Designing a minibinder against a DUF5675 domain-containing protein

A tyrosine on a loop, with a broad ring and a hydroxyl that can form hydrogen bonds, is the most distinctive residue of the site considered here. It belongs to the target, a DUF5675 domain-containing protein, and the binder is an 80-residue miniprotein.

Target sequence: MLENQVKKKYEGSTLSDLILYDDNDQILWKGAACENAGPSTEESGTDKRITAGSYKLEWCASSKNVGLAKKYPQWYNKDRSTIAIWVKRPNDANFNNRLIRIHIGNYPQDTEGCILPGKTRGAGIVSSSADACNELYTKIKEIGIKTVDFIIKEIEA

Starting binder sequence: QLVDFEEVKAILLALIKEGSDPKTSEDVRKQFSLPKNMEYHKRMIRQLSPEERAELRAAVEELLREHPDFDFPLEELFED

Predicted complex (target, then binder):
């Protein structure tokens, strides 16, 4: 299970703890994530974070991960496109068409609802997103992406 | 708003270290120099007290002495 625990809301972003657990609730990887500001939305193109809930993950091509693949070339496809993770909801074409990804980025301005992993979080952004993505992607690849549910938890009021 | 000096300091120093790493420096320096991202950093720093801004600037200068090839926009970042 990959869990995105919303921890701090800013005017321009939302920062989270991002934690990958094995089947025994042991931490396989821990880092941070940056998302767009709230409130969360189901609408496309609003530059707001996606709603709390359960999602599925799938490997995909994305031009957003060029910086990841430059440092870690295993994330290039054969055709030189770059690999990312697609956040999906089964049988929900409207959500899936938002093309929400888990990909590199240190700043919320780098995304329209995507999840941006980082090694450190603070002051509304993350750092070392390429390293965080490489570590996270490597662990997900080792355990198999189809075994990983993605859970977003909101901060309780 | 709620701007924590230690958070601003820690993240900015982490970004400078990332921008000084030969494997990531090109992309990190490019991202940092984007107008939207520069304005974001300026906005955070302007919320600090004069004492906090001076301490932050000193910490950044100290770190940059270890990375003399990094043309970091110190004067722009700390302008009033």
């Amino acid at each position: 299970m990959l869990e995105n625990q919303v921890k701090k809301k800013y005017e321009g972003s939302t920062l989270s703890d991002l934690i990958l657990y094995d089947d025994n609730d042991q931490i396989l990887w821990k880092g941070a994530a940056c998302e767009n500001a709230g409130p969360s939305t189901e609408e496309s193109g609003t530059d707001k974070r996606i709603t709390a809930g359960s999602y599925k993950l799938e490997w995909c091509a994305s031009s957003k991960n060029v910086g990841l693949a430059k440092k870690y070339p295993q994330w290039y496809n054969k055709d030189r496109s770059t690999i990312a993770i697609w956040v999906k909801r089964p049988n929900d074409a409207n959500f899936n068409n938002r093309l929400i990804r888990i990909h590199i980025g240190n700043y919320p301005q780098d995304t329209e609802g995507c999840i941006l992993p980082g090694k450190t979080r603070g002051a509304g952004i993350v750092s070392s997103s390429a390293d965080a993505c490489n570590e996270l992607y490597t662990k997900i690849k080792e355990i198999g992406i189809k075994t990983v549910d993605f859970i977003i938890k909101e901060i309780e009021a | 708003q709620l701007v924590d000096f230690e958070e601003v300091k820690a993240i900015l120093l982490a970004l400078i270290k990332e921008g000084s790493d030969p494997k990531t420096s090109e992309d990190v320096r490019k991202q940092f120099s984007l107008p939207k991202n520069m304005e974001y950093h300026k906005r955070m720093i302007r919320q600090l007290s004069p004492e906090e801004r001076a301490e932050l600037r000193a910490a950044v200068e100290e770190l940059l002495r270890e990375h003399p090839d990094f043309d970091f926009p110190l004067e722009e970042l700390f302008e009033d």

All structures and binding outcomes here are computed predictions, and none comes from an experiment. Each candidate is made from the best design so far and compared with it. Changes are always in the binder.

1. Q: How does predicted affinity respond to E18Y with E26Q? A: It falls. The changes remove a negative charge from each of the binder's first two helices. Neither this candidate nor the starting design can be placed reliably on the target, so contacts cannot explain the decline. The starting design stays.

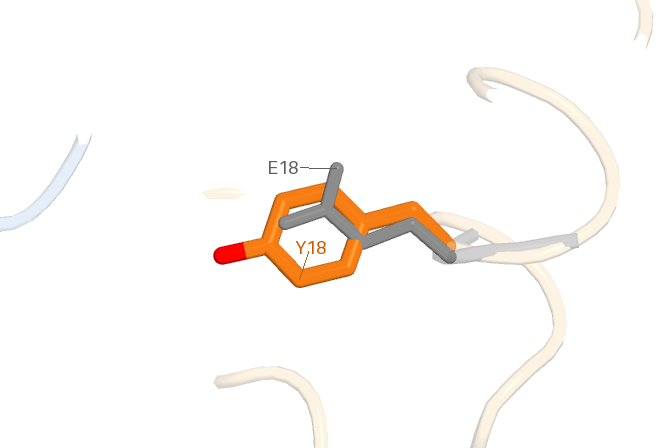
E18Y, with the old binder laid onto the new pose, the old side chain gray and the new one orange; target residues, blue in close-ups, are too distant to appear. Only one of the repeated predictions is pictured each time, with dashes for its possible hydrogen bonds; the text counts only contacts that most of the models share.

2. Q: If the K23D candidate were made, would it lose grip on the target? A: No, its predicted grip would tighten greatly. The binder now takes up a well-defined position, with D23, in a loop, resting against the target's K71. A short, acidic side chain plausibly suits this spot, where a long, positive lysine would be repelled. K23D is carried forward.

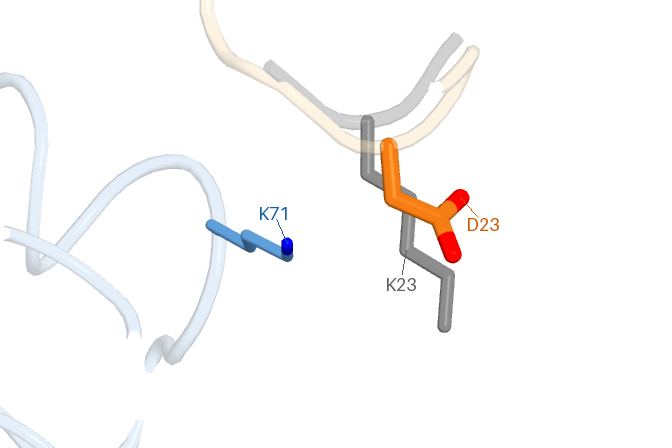
K23D, shown with the target's K71.

3. Q: If D27I were the only difference from the best design so far, would binding remain the same? A: No, predicted binding would decrease sharply. In the binder's second helix, D27 lies against the target's K70 and forms a salt bridge with it. Isoleucine cannot pair with that charge, which may be why the candidate has no dependable placement. D27 stays.

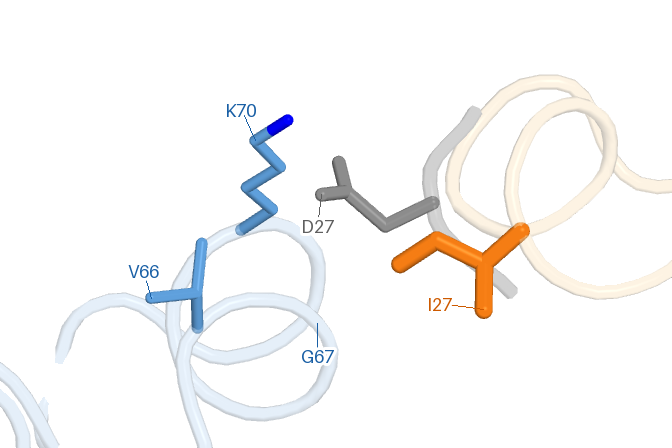
D27I, shown with the target's V66, G67 and K70.

4. Q: How does a candidate with D23Q and D27E fare against the target? A: It is predicted to fare far worse. The binder's D23 and D27 meet the target's K71 and K70 respectively, and without them no clear binding arrangement emerges. Glutamine removes one charge and glutamate holds the other farther out, so either could be responsible. Both aspartates stay.

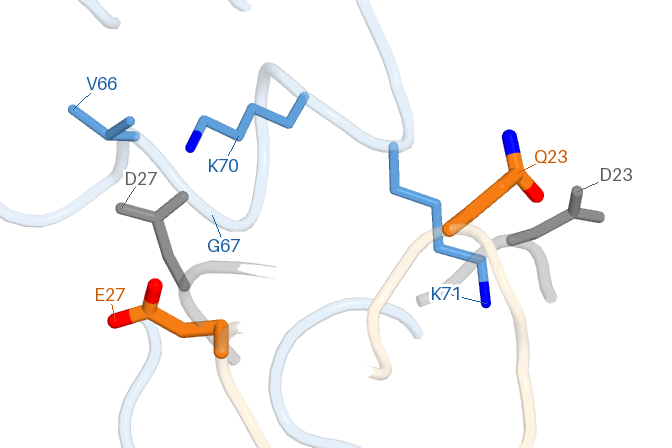
D23Q and D27E, with the target's V66, G67, K70 and K71.

5. Q: If E18F and Q31F went into the binder, would the complex be more or less stable? A: Much less stable, by prediction. The binder's E18 hydrogen-bonds to the target's N106 and to the backbone of S128, while binder Q31 only grazes the target loop from G105 to Y107. With both phenylalanines, the docking becomes uncertain. Losing the hydrogen bonds is a likely cause, though the changes are not tested separately. Neither is kept.

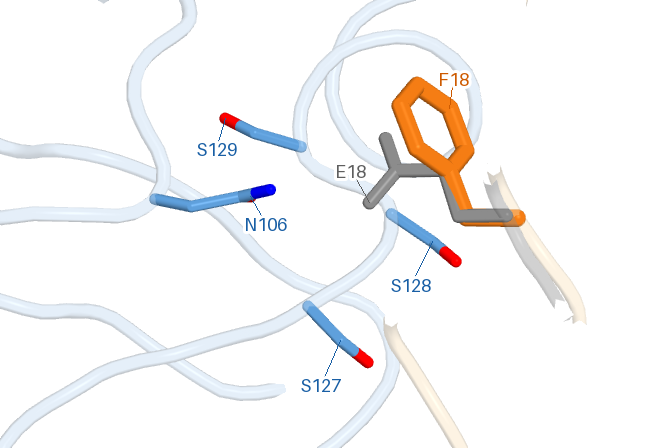
E18F laid onto the earlier design's pose, with the target's N106, S127, S128 and S129.

6. Q: What do E18I and N37D together do to the strength of the complex? A: They weaken the modelled complex greatly. Isoleucine cannot make the hydrogen bonds of E18, and aspartate adds a charge where N37, in the binder's third helix, leans on the target's Y107. Either might explain why the binder no longer finds a definite position. The pair is dropped.

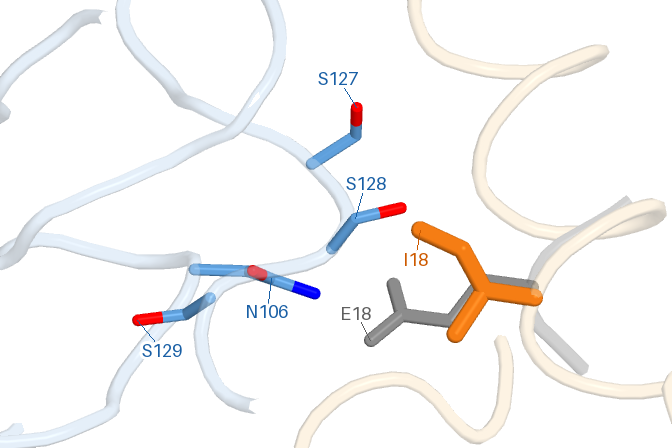
E18I laid onto the earlier design's pose, with the target's N106, S127, S128 and S129.

7. Q: What happens to predicted affinity with E18H and N37I? A: It falls steeply. The candidate cannot be placed with confidence. Histidine can form hydrogen bonds, but may lack the reach or charge to replace glutamate beside the target's N106 and S128. Branched isoleucine may also fit poorly against the target's Y107. The effects cannot be separated, and neither change is kept.

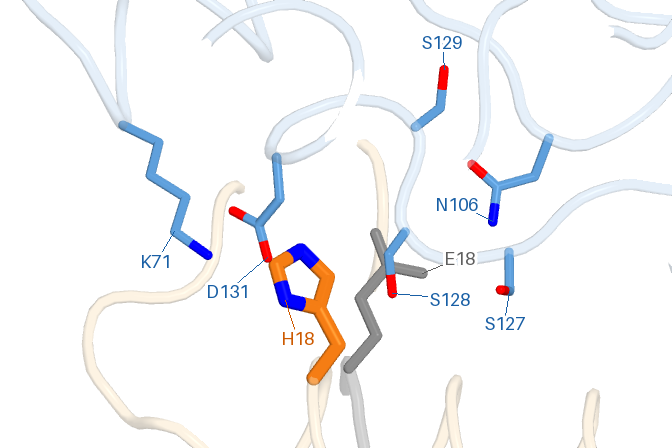
E18H, with target residues including K71, N106, S128 and D131.

8. Q: Would the H41Y candidate lose grip on the target? A: Yes, its predicted grip would loosen greatly. H41, in the binder's third helix, sits against the target's Y107 and hydrogen-bonds to it, and tyrosine does both too. Elsewhere, binder I11 and A14 gain contact with target T120, and binder M44 with target A123, while binder L15 leaves target N106 and binder S25 loses its packing and hydrogen bond with target G67. The larger ring may shift the binder, though these exchanges do not clearly explain so large a loss. H41 stays.

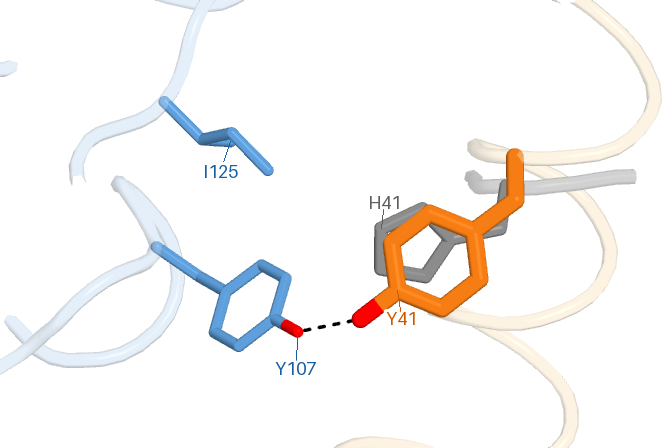
H41Y, shown with the target's Y107 and I125.

9. Q: If F32V and H41V were the only differences from the best design so far, would binding remain the same? A: No, it is expected to decrease sharply. The binder's F32, in the second helix, only brushes the target's Y107, whereas H41 hydrogen-bonds to it. With two valines, no reliable complex is predicted. The lost bond may matter, as may any support that F32 gives the binder's own fold. Both changes are discarded.

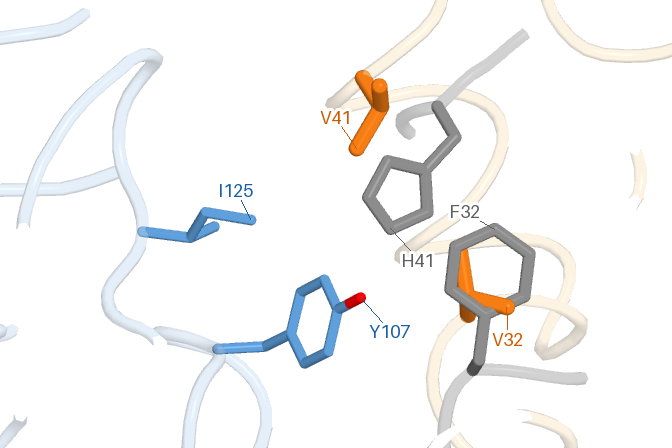
F32V and H41V, with the target's Y107 and I125.

10. Q: How does the D23E candidate compare with the best design so far? A: It fares far worse in the prediction. The binder's D23 touches the target's K71, but with glutamate the binder's position becomes uncertain. Both side chains are negative, so charge alone seems insufficient, and the loop may need aspartate's shorter length. D23 stays.

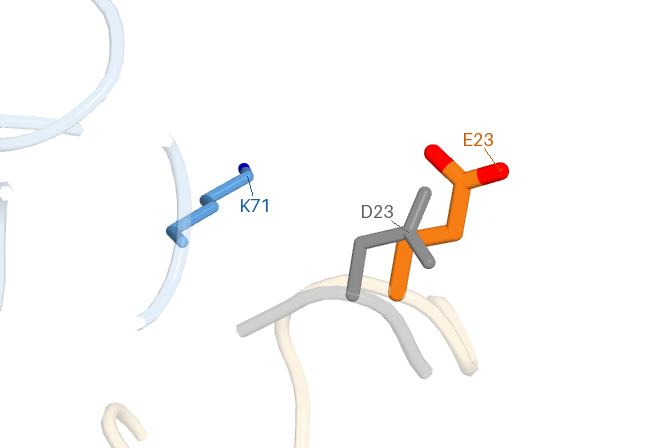
D23E, shown with the target's K71.

11. Q: With E7S in the binder, would the complex be more or less stable? A: Less stable, as modelled. E7, in the binder's first helix, forms a salt bridge with the target's K8, hydrogen-bonds to its Y10 and A123 backbone, and lies against G122 and A123. Serine merely skims those last two residues, and is probably too short to replace the bonds. New contacts from binder I11 and A14 to target T120 come with losses at target N106 and G67. E7 stays.

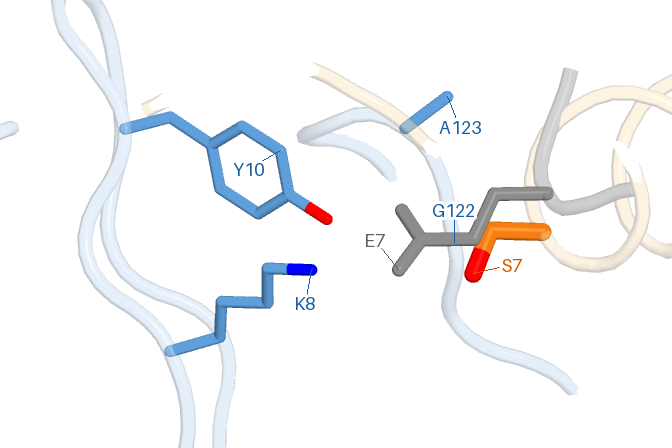
E7S, shown with the target's K8, Y10, G122 and A123.

12. Q: What does E18K do to the strength of the complex? A: It is predicted to weaken it severely. Glutamate accepts hydrogen bonds at the target's N106 and S128 backbone, while a lysine side chain can only donate them and carries the opposite charge. That mismatch probably explains why the candidate lacks a settled position. E18 stays.

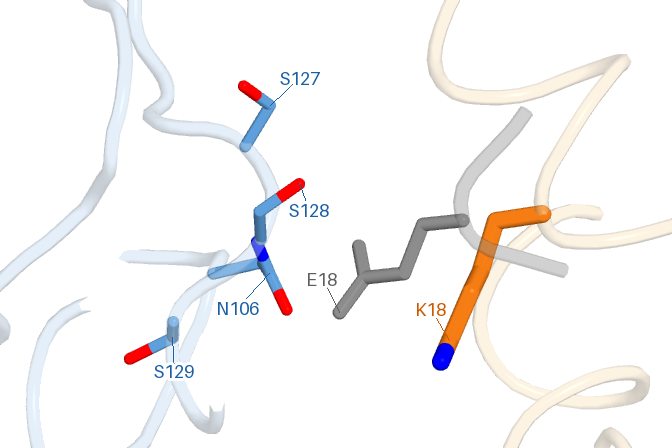
E18K, shown with the target's N106, S127, S128 and S129.

13. Q: How does predicted affinity respond to E7D with L15N? A: It falls a long way. No trustworthy placement remains after these two changes to the first helix. Aspartate may not reach the target's K8, Y10 and A123 as E7 does, and polar asparagine replaces a leucine that nestles against the target's N106 and S127. Either could cause the loss, and neither is kept.

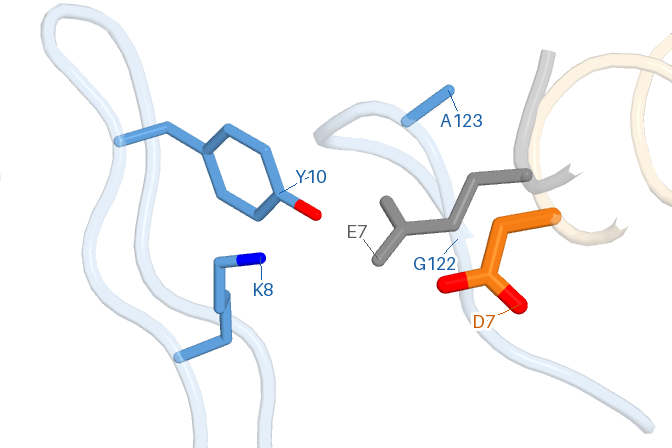
E7D, shown with the target's K8, Y10, G122 and A123.

14. Q: If a candidate with F32M and Y40S were made, would it lose grip? A: Yes, its computed grip would be far looser. Y40, in the binder's third helix, covers the target's I125 and hydrogen-bonds to the backbone of A123, while F32 has only glancing contact with target Y107. After the changes, the docking is unclear. Serine may leave a gap over I125, though F32M could also contribute. The pair is dropped.

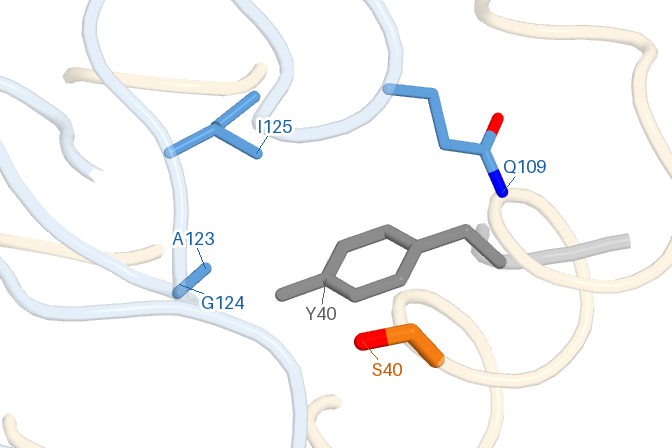
Y40S, shown with the target's Q109, A123, G124 and I125.

15. Q: If V8F were the only difference, would binding remain the same? A: No, predicted binding would decrease. V8, in the binder's first helix, scarcely reaches the target's A123, and phenylalanine makes fuller contact. Binder I11 also meets target T120, and binder Q31 hydrogen-bonds to target N106. However, binder S25 loses its hold on target G67, and binder D27 its packing against target K70. The added bulk may tilt the binder away from that target helix. V8 stays.

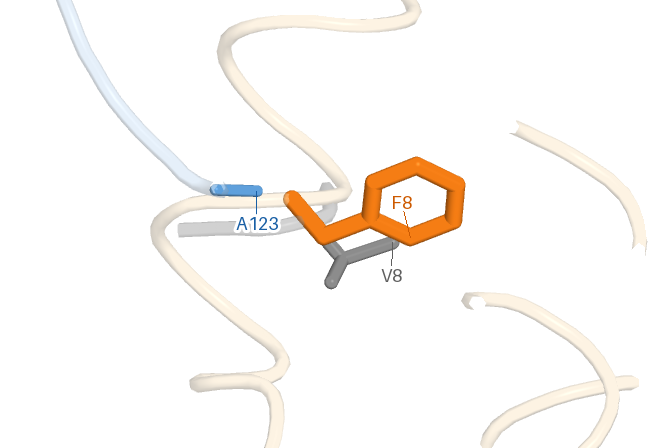
V8F, shown with the target's A123.

16. Q: How does a candidate with Y40M and M44N fare against the target? A: It is predicted to fare better. In the binder's third helix, M40 keeps the contact with target I125 and adds one with Y107, but gives up tyrosine's hydrogen bond to the A123 backbone. One turn along, N44 now bonds to that backbone, where M44 had no consistent contact. The pair seems to divide tyrosine's two jobs, although neither change is tested alone. Despite some lost packing along the first helix, both are carried forward.

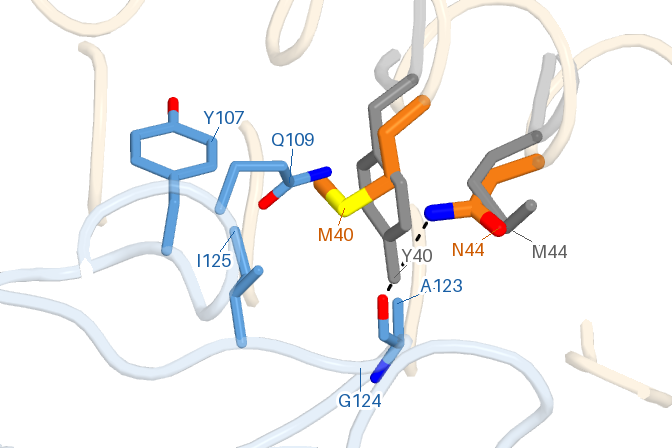
Y40M and M44N, with the target's Y107, Q109, A123, G124 and I125.

17. Q: If E18Q went into the binder, would the complex be more or less stable? A: The modelled complex would be less stable. Glutamine keeps the hydrogen bonds to the target's N106 and S128 backbone, but no longer fits closely against S128. Since the side chains are similar in size, glutamate's charge may make those bonds stronger. E18 stays.

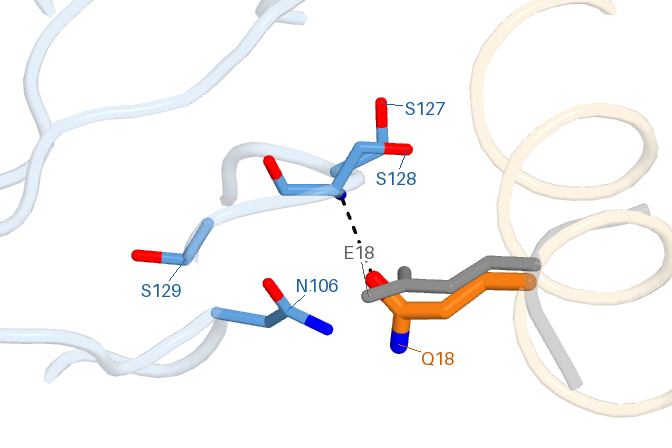
E18Q, shown with the target's N106, S127, S128 and S129.

18. Q: What do E26D and K42R together do to the strength of the complex? A: They are predicted to strengthen it. Both preserve charge, at position 26 in the binder's second helix and position 42 in its third. Neither position makes lasting contact with the target before or after, so the contacts leave the gain unexplained. Both changes are carried forward.

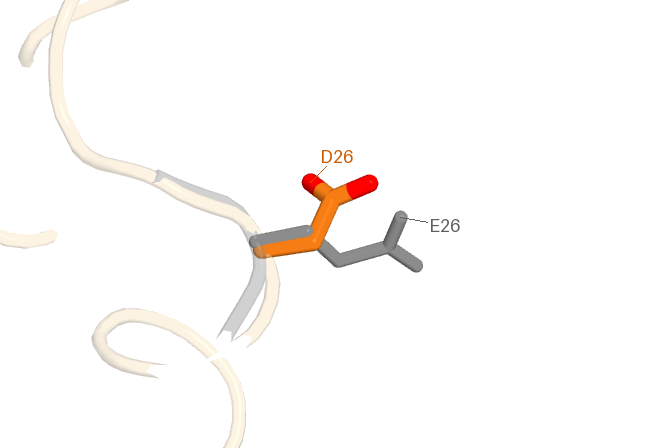
E26D, with no target residue near enough to be drawn.

19. Q: What happens to predicted affinity with Q31T? A: It holds about steady. Glutamine and threonine both rest against the target's Y107 from the binder's second helix, so the smaller side chain appears sufficient. An added contact between binder M40 and target P108 brings no clear benefit. Q31 stays.

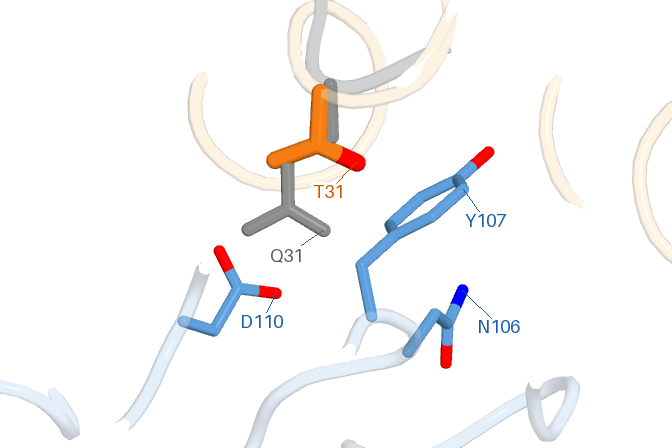
Q31T, shown with the target's N106, Y107 and D110.

The best design overall is candidate 18, which carries K23D, E26D, Y40M, K42R and M44N. It is predicted to bind far better than the starting design, and its interface is modelled with confidence.

Final binder sequence: QLVDFEEVKAILLALIKEGSDPDTSDDVRKQFSLPKNMEMHRRNIRQLSPEERAELRAAVEELLREHPDFDFPLEELFED

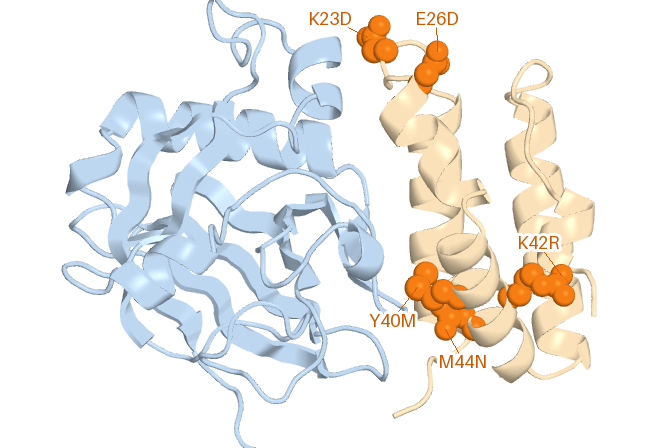
The whole final complex, with the target pale blue, the binder pale orange and the side chains that differ from the start as orange spheres.

The predictions favor a binder that offers this target acidic side chains of particular lengths. Aspartates at binder positions 23 and 27 meet the target's K71 and K70, and binder D21 adds a salt bridge to K71. Glutamate is favored at position 7, for the target's K8, Y10 and A123 backbone, and at position 18, for its N106 and S128 backbone.

Nonpolar packing accompanies these polar contacts. The binder's I11 and L15 lie on the target strand around I125 and S127, and binder M40 spans target I125 and Y107, paired with an asparagine at position 44 that bonds to the A123 backbone. The target's Y107 also meets the binder's Q31, N37 and H41, with histidine favored at 41 and threonine tolerated at 31. D26 and R42 are favored as a pair, without a steady contact to explain why.

The predictions argue against removing the acidic groups at positions 7, 18 and 27, placing lysine at 18 or 23, and lengthening D23 even with its charge intact. They also disfavor phenylalanine at 8 and tyrosine at 41, where a bulkier side chain keeps or improves its own contact while others are lost across the interface.